User: The target is acylphosphatase from Clupeocephala: MSGGGGLCSVDFEIFGHVQGRYSYTEREGLKLGLVGWVKNTNKGTVVGQVQGPEDQVREMKVWLSKEGSPSSRITRAVFTNEHDIPRLEISGFGTRF

The starting antibody Fv, numbered sequentially along each chain, is: VH: QVQLQESGPGLVKPSETLSLTCTVSGFSVSSNSWHWVRQAPGKGLEWLGVIYSVGRKKYNTPFTSRLTISVDTSKNQFSLKLSSVTAADTAVYYCARSSRSAFDHWGQGTLVTVSS VL: EIVLTQSPDFQSVTPKEKVTITCRASQSVYRDLHWYQQKPDQSPKLLIKHGDELASGIPSRFSGSGSGTDFTLTINSLEAEDAATYYCQQRFYLQLTFGQGTKLEIK

A model of the two together, with the target as the first chain:
């Protein structure tokens, strides 16, 4: 992993036909070595937060905006609160309910 | 204070390999994303590629067969090799650091001329 | 590939006036659009990051706006030293691209 100054955090919301995508999101976050959380919302979107090295967070953002699970279609992604962090604030990557 | 400085030959013959080094001071080359960008005389900026701190590389599509970017952490440097050059590769070459996709630090640039 | 189209290509400008430059992306780059100033024979300098964040040390007469596909750089009261070429740049996607540039000259 990178040395100092390379960690960031970003919040996300994914719109479209995304039912079930939270489990693929968790899987991809773990594959990229990121920490964070994901959940479904009552309005049918998937929200969450990812943290880790900037380059890995970028790969995750691209995945969240373009790539889909077999059963989902993404029409839009929103990324907010992106900022540098001195250390990870979350342990692991998990689904919240 | 973070500084980047390009170095290498200013003249390269056609068909040979253009080789440049960027020396980073005031910051560790291990920590961020490091890019090469070029600008042909009178033209705009053209991104060549990036190397991440963990050694991952991404190259602009037209250059994938000719470009190699590498890092030497012991010297705090990263490097560019562009093979099989032609006159179209004549440009000012910049090294740059990115943070969350923006280039916040640039080298001074070095002109490389491809001519026999 | 994301194409960034700037407008205008060139503008002759008068000090103290407001200047607006636009950058249109061929598809959404969200907020990952940045603006640079390049004076003759100099390296580019970061002006605006992430659509609207003023970079460190940049005068407040510069501002940015937009998200998605349409972005604007504004110089509210042009100064003579602002004569330069301005570029937009995106890197939301893996293939980083620049706009073609907008050259401002002083009348």
């Amino acid at each position: 992993m990178s040395g100092g100054g390379g960690l960031c955090s970003v919040d996300f919301e994914i719109f479209g036909h995304v039912q079930g995508r939270y489990s693929y999101t968790e899987r991809e976050g773990l594959k990229l070595g990121l920490v964070g959380w994901v959940k479904n919302t009552n309005k049918g979107t998937v929200v969450g937060q990812v943290q880790g090295p900037e380059d890995q967070v970028r790969e995750m953002k691209v995945w969240l905006s373009k790539e889909g699970s077999p059963s989902s279609r993404i029409t839009r992604a929103v990324f907010t609160n992106e900022h540098d962090i001195p250390r990870l604030e979350i342990s692991g990557f998990g689904t919240r309910f | 204070q973070v500084q980047l400085q390009e170095s290498g030959p200013g003249l390269v013959k056609p068909s040979e390999t253009l080789s440049l080094t960027c020396t980073v001071s005031g910051f560790s080359v291990s920590s961020n994303s490091w890019h090469w960008v070029r600008q042909a005389p009178g033209k705009g900026l053209e991104w060549l590629g990036v190397i991440y701190s963990v050694g991952r590389k991404k190259y602009n599509t037209p250059f994938t067969s000719r470009l190699t970017i590498s890092v030497d952490t012991s010297k705090n440097q990263f490097s560019l090799k562009l093979s099989s050059v032609t006159a179209a590769d004549t440009a000012v070459y910049y090294c740059a650091r990115s943070s969350r996709s923006a280039f916040d630090h640039w080298g001074q640039g070095t002109l490389v001329t491809v001519s026999s | 590939e994301i194409v960034l189209t700037q407008s205008p290509d060139f503008q002759s400008v008068t000090p103290k006036e407001k200047v607006t430059i636009t950058c249109r992306a061929s598809q959404s780059v969200y907020r990952d659009l940045h603006w640079y100033q390049q004076k003759p024979d100099q390296s580019p300098k970061l002006l605006i990051k992430h659509g609207d964040e003023l970079a460190s040390g940049i005068p407040s007469r510069f501002s940015g706006s937009g998200s998605g596909t349409d972005f604007t750089l504004t110089i509210n009261s042009l100064e003579a030293e602002d004569a330069a070429t301005y570029y937009c740049q995106q890197r939301f996607y893996l293939q980083l691209t620049f706009g073609q540039g907008t050259k401002l000259e002083i009348k």

Advisor: All structures and binding changes here come from a model's prediction of each variant's interface, not from measurement.

User: What does H:S99V do?

Advisor: It leaves predicted binding about the same, so the starting design remains the current lead. H:Ser99, in CDR-H3, has no consistent contact with the target, and valine only grazes target Asp84.

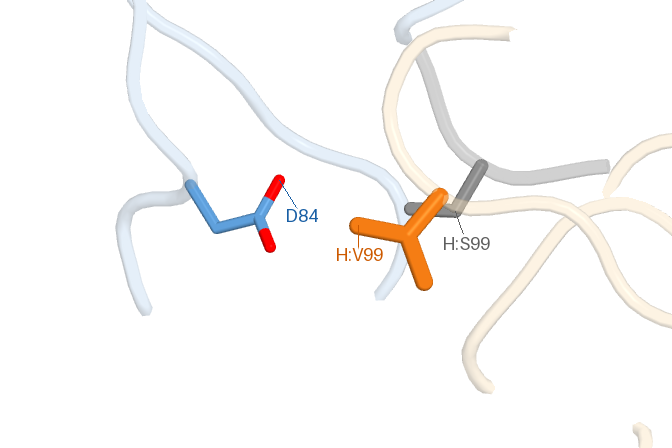
H:S99V beside target Asp84, with the old side chain gray, the new one orange and target residues blue. Throughout, dashed lines are the polar contacts of just the one model drawn; the description keeps to bonds found in a majority of the models.

User: And L:G51A, in CDR-L2?

Advisor: The calculation is indifferent to it, and it is not kept. Neither glycine nor alanine steadily touches the target. Elsewhere, L:Gln27 loses its hydrogen bond to target Lys66 at no evident cost.

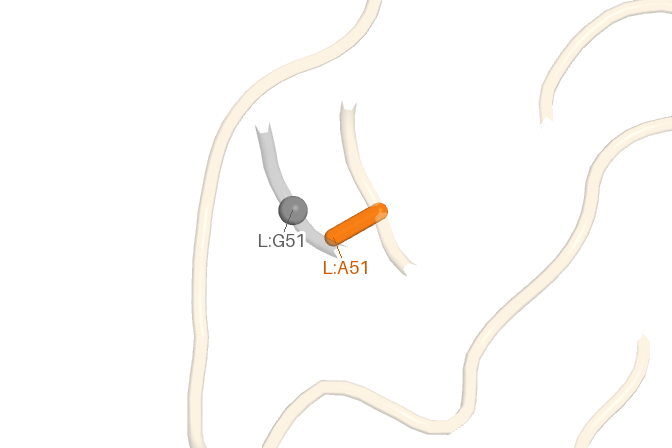
L:G51A, with no target residue near enough to draw.

User: What about L:F92V, in CDR-L3?

Advisor: This edit is predicted to strengthen binding, and the design becomes the current lead. L:Phe92 lies against target Lys61, Val62 and Ser65 on a helix and Phe79 on a strand. Valine gives up that packing and makes a backbone hydrogen bond to Lys61.

The antibody also shifts. H:Lys58 gains a salt bridge with target Glu59, H:Ser101 a hydrogen bond to target Arg58, and L:Tyr30 one to the backbone of target Ala77. L:Gln27 loses its bond to target Lys66, while L:Asp32 loses its salt bridge with target Lys61 but escapes the like charge of target Glu82. The benefit may come from this repositioning more than from valine's own contacts.

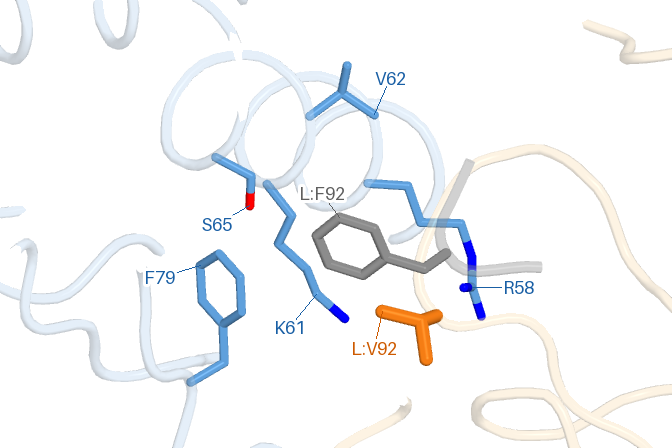
L:F92V with target Arg58, Lys61, Val62, Ser65 and Phe79.

User: How does H:S99V/L:V92F/L:Q95P fare on top of that?

Advisor: It is predicted to stabilize the complex greatly, and all three edits carry forward into the current lead. L:Phe92 recovers its packing, and its backbone bonds to target Arg58. H:Val99 only brushes target Glu54 and Asp84, and neither L:Gln95 nor L:Pro95 makes a lasting contact. The pose moves again: H:Ser33 bonds to target Glu54, H:Ser53 bonds to the backbone of target Gly5, and H:Arg100 meets target Cys8. Hydrogen bonds from H:Arg100, H:Ser101 and L:Tyr30 are lost.

With phenylalanine restored, only L:Pro95 separates this design from the neutral H:S99V design. That points to proline, alone or together with H:Val99, perhaps because its ring holds CDR-L3 in a suitable shape.

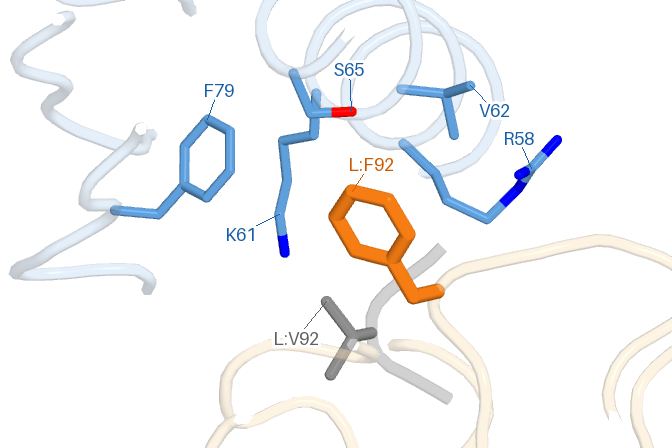
L:V92F with target Arg58, Lys61, Val62, Ser65 and Phe79.

User: What happens with L:F92T?

Advisor: Predicted binding weakens sharply, so the current lead stands. Threonine keeps the backbone bond to target Arg58 but loses the ring's packing, and the pose shifts. A small polar side chain probably covers this largely nonpolar patch poorly. Size alone cannot be the rule, since the similarly sized valine is favored in the starting background.

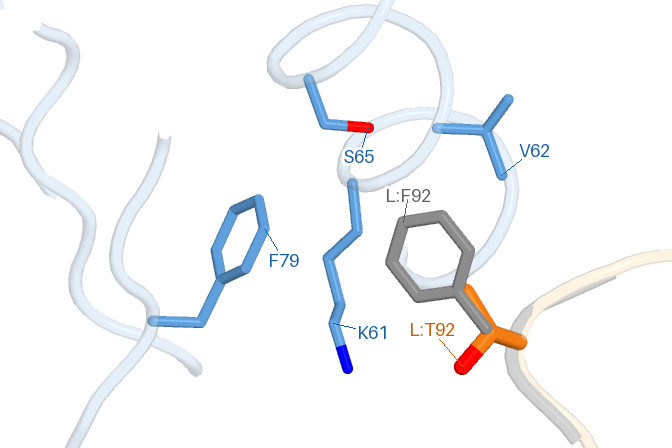
L:F92T facing target Lys61, Val62, Ser65 and Phe79.

User: And a larger ring, L:F92W?

Advisor: The calculation strongly disfavors it, and L:Phe92 stays. Tryptophan touches the same target residues and keeps the backbone bond, so the contacts do not explain the drop. Its extra bulk may fit less comfortably.

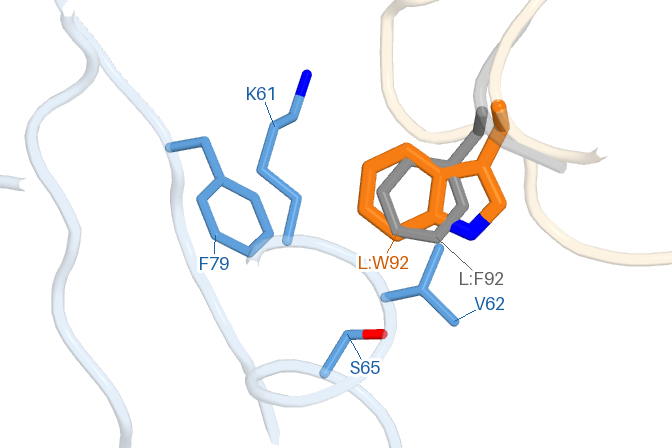
L:F92W facing target Lys61, Val62, Ser65 and Phe79.

User: What does H:R56I do in CDR-H2?

Advisor: It is predicted to destabilize the complex severely and is dropped. H:Arg56 forms a salt bridge with target Asp55 and rests against Gln56. The variant cannot be placed reliably, so its contacts are unknown. Isoleucine has neither arginine's charge nor its reach, which makes loss of that pairing a plausible cause.

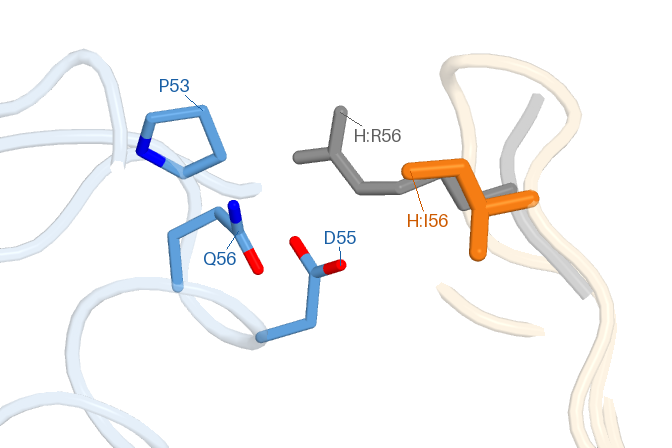
H:R56I laid onto the current lead's pose, near target Pro53, Asp55 and Gln56.

User: How about H:R100Q, in CDR-H3?

Advisor: Binding is predicted to weaken greatly, leaving the current lead in place. H:Arg100 lies along target Cys8, Glu54, Glu82 and His83, bonds through its backbone to Glu54, and forms a salt bridge with Asp84. Glutamine retains only the His83 contact, suggesting that it fills this site poorly. H:Arg56 also slips off target Gln56, and a new backbone bond between H:Ser31 and target Gly6 apparently does not compensate.

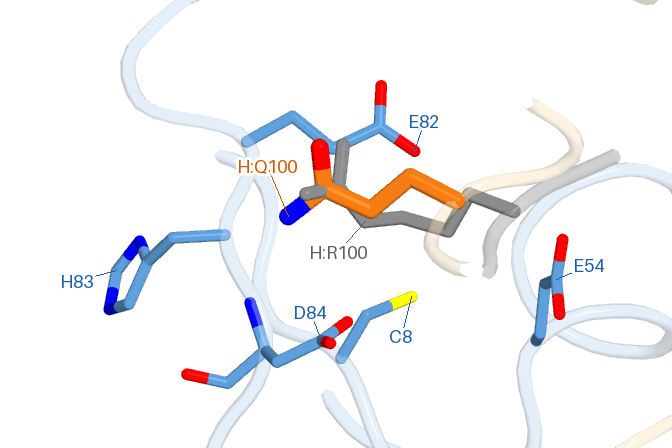
H:R100Q among target Cys8, Glu54, Glu82, His83 and Asp84.

User: What comes of H:S53Y?

Advisor: Modelled binding hardly changes, and the edit is not adopted. In CDR-H2, serine's hydrogen bond to the backbone of target Gly5 gives way to tyrosine packing against Gly5 and Gly6. On this target loop, the exchange seems to be an even one.

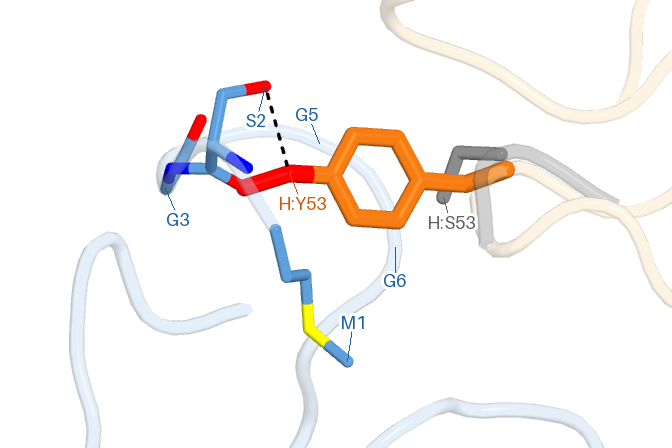
H:S53Y near target Met1, Ser2, Gly3, Gly5 and Gly6.

User: And L:L94D, in CDR-L3?

Advisor: It is disfavored by the calculation, so leucine stays. L:Leu94 packs against target Arg58, whereas aspartate forms a salt bridge with it. Although H:Arg56 and H:Arg100 gain contacts, H:Ser33 and H:Ser53 lose their hydrogen bonds, and H:Lys58 ends up near the like charge of target Arg58. The new ion pair may not repay the lost interactions and the cost of stripping water from aspartate.

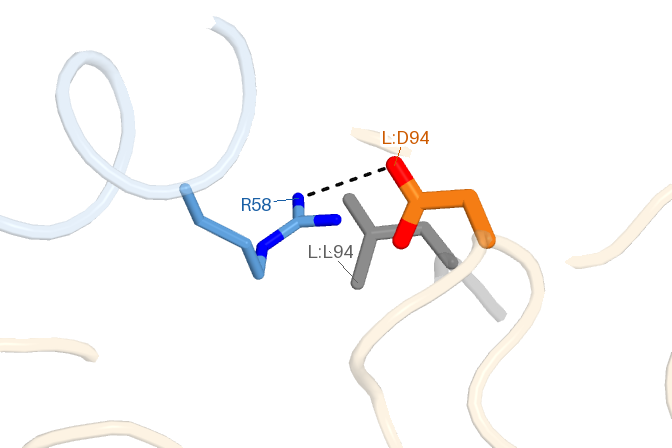
L:L94D beside target Arg58.

User: What is the result of H:K58R/L:F92P/L:Y93R?

Advisor: Together these are predicted to destabilize the complex greatly, and none is kept. In the current lead, H:Lys58 of CDR-H2 just reaches target Glu59, L:Phe92 covers its patch, and L:Tyr93 leans on target Val62. The model finds no dependable arrangement for the variant. Removing neighboring aromatic rings could undo the CDR-L3 packing, but no single edit can be blamed.

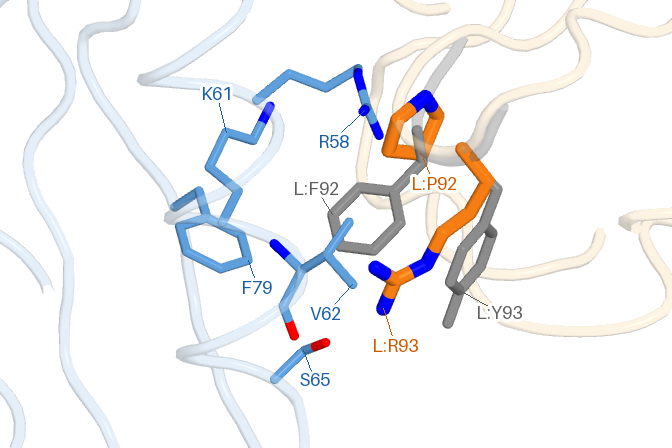
L:F92P/L:Y93R laid onto the current lead's pose, with target Arg58, Lys61, Val62, Ser65 and Phe79.

User: How does H:R100H compare?

Advisor: The prediction is much weaker binding, so arginine remains. Histidine packs against target Cys8, Glu82, His83 and Asp84 and hydrogen-bonds to Asp84 and the Glu82 backbone. It lacks arginine's salt bridge and its contacts with target Glu54. Meanwhile, L:Arg91 switches its salt bridge from target Glu82 to Glu54, and L:Phe92 loses its backbone bond. The added hydrogen bonds seem not to make up for these changes.

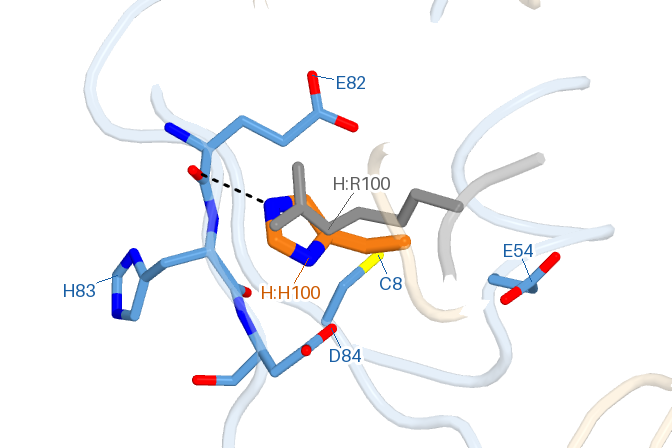
H:R100H among target Cys8, Glu54, Glu82, His83 and Asp84.

User: What about H:R56I/H:R100S/L:F92L?

Advisor: This design is heavily disfavored by the calculation and is set aside. In a shifted pose, H:Ile56 merely skims target Asp55, with no salt bridge. H:Ser100 touches target Glu82 and His83 and hydrogen-bonds to Asp84, but loses Cys8 and Glu54. L:Leu92 still packs against target Lys61 and Val62 but misses Ser65 and Phe79. H:R56I is very costly alone, so the share of the other edits is unclear.

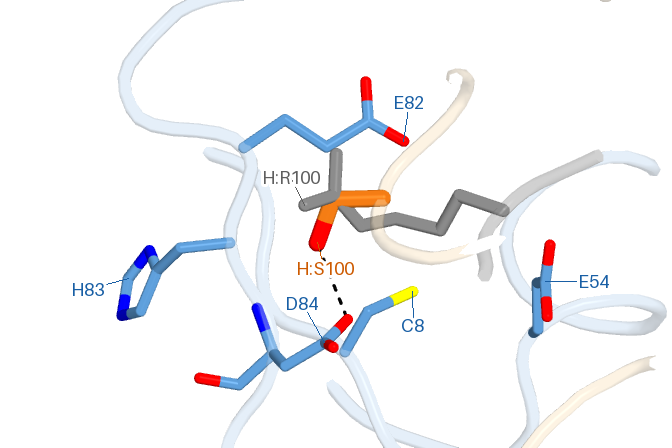
H:R100S among target Cys8, Glu54, Glu82, His83 and Asp84.

User: And H:R100L?

Advisor: The complex is predicted to be about as stable as before, and the current lead is unchanged. Leucine loses the salt bridge to target Asp84, yet keeps the packing against Cys8, Glu82 and His83 and the backbone bond to Glu54. H:Val99 now rests against target Asp84, while L:Phe92 leaves target Ser65.

The charge therefore looks dispensable. Arginine and leucine share an aliphatic stretch and the Glu54 backbone bond, which the glutamine, histidine and serine variants all lack, so that combination may be what matters.

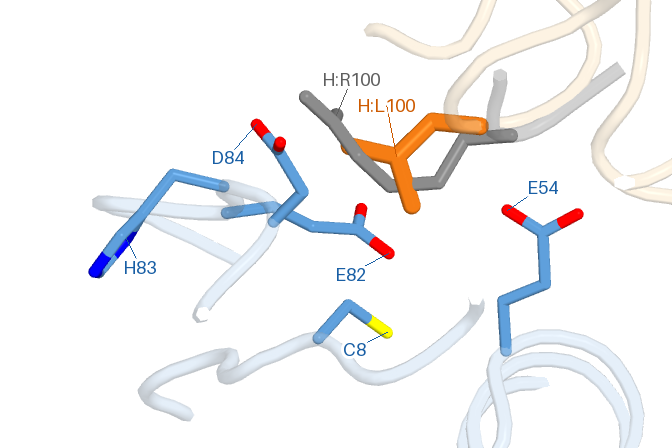
H:R100L among target Cys8, Glu54, Glu82, His83 and Asp84.

User: What does H:S101N do next door?

Advisor: It has no appreciable effect on computed binding and is not carried forward. Serine lightly touches target Glu54, and asparagine makes only glancing contact with Glu54 and Arg58.

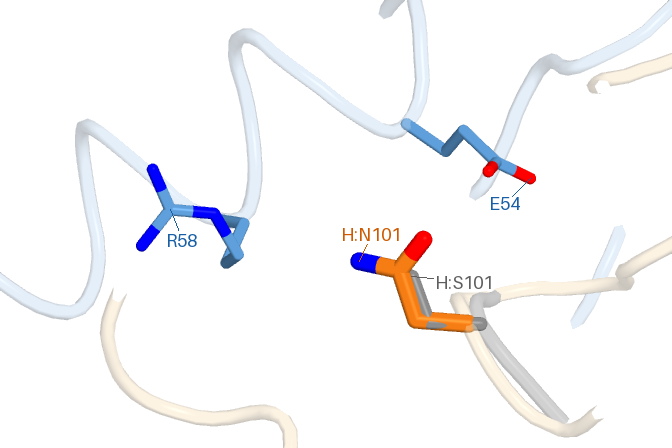
H:S101N near target Glu54 and Arg58.

User: Which design is best overall?

Advisor: The current lead, which differs from the start by H:S99V/L:Q95P and is predicted to bind far more strongly: VH: QVQLQESGPGLVKPSETLSLTCTVSGFSVSSNSWHWVRQAPGKGLEWLGVIYSVGRKKYNTPFTSRLTISVDTSKNQFSLKLSSVTAADTAVYYCARSVRSAFDHWGQGTLVTVSS VL: EIVLTQSPDFQSVTPKEKVTITCRASQSVYRDLHWYQQKPDQSPKLLIKHGDELASGIPSRFSGSGSGTDFTLTINSLEAEDAATYYCQQRFYLPLTFGQGTKLEIK

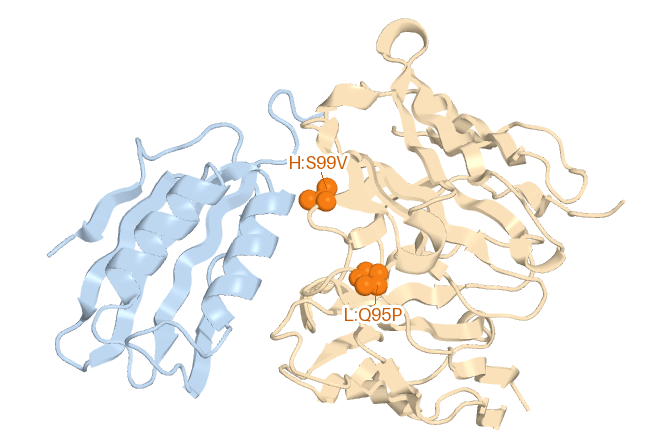
The whole final complex, with the target pale blue, the binder pale orange and side chains that differ from the start as orange spheres.

User: What does this target want from a binder?

Advisor: The predictions favor an interface carried by L:Phe92, H:Arg56 and H:Arg100, with L:Pro95 probably helping indirectly in the presence of H:Val99. In that setting, they prefer phenylalanine over the patch around target Val62 and Phe79, although valine does better in the starting background. They also favor a long, positive side chain opposite target Asp55, arginine or leucine against target Cys8, Glu82 and His83, and the nonpolar L:Leu94 against target Arg58.

The edits tried at L:Gly51, H:Ser53 and H:Ser101 make little predicted difference. The calculations argue against threonine or tryptophan in place of L:Phe92, isoleucine for H:Arg56, glutamine or histidine for H:Arg100, and aspartate for L:Leu94, even where the replacement offers a new hydrogen bond or salt bridge.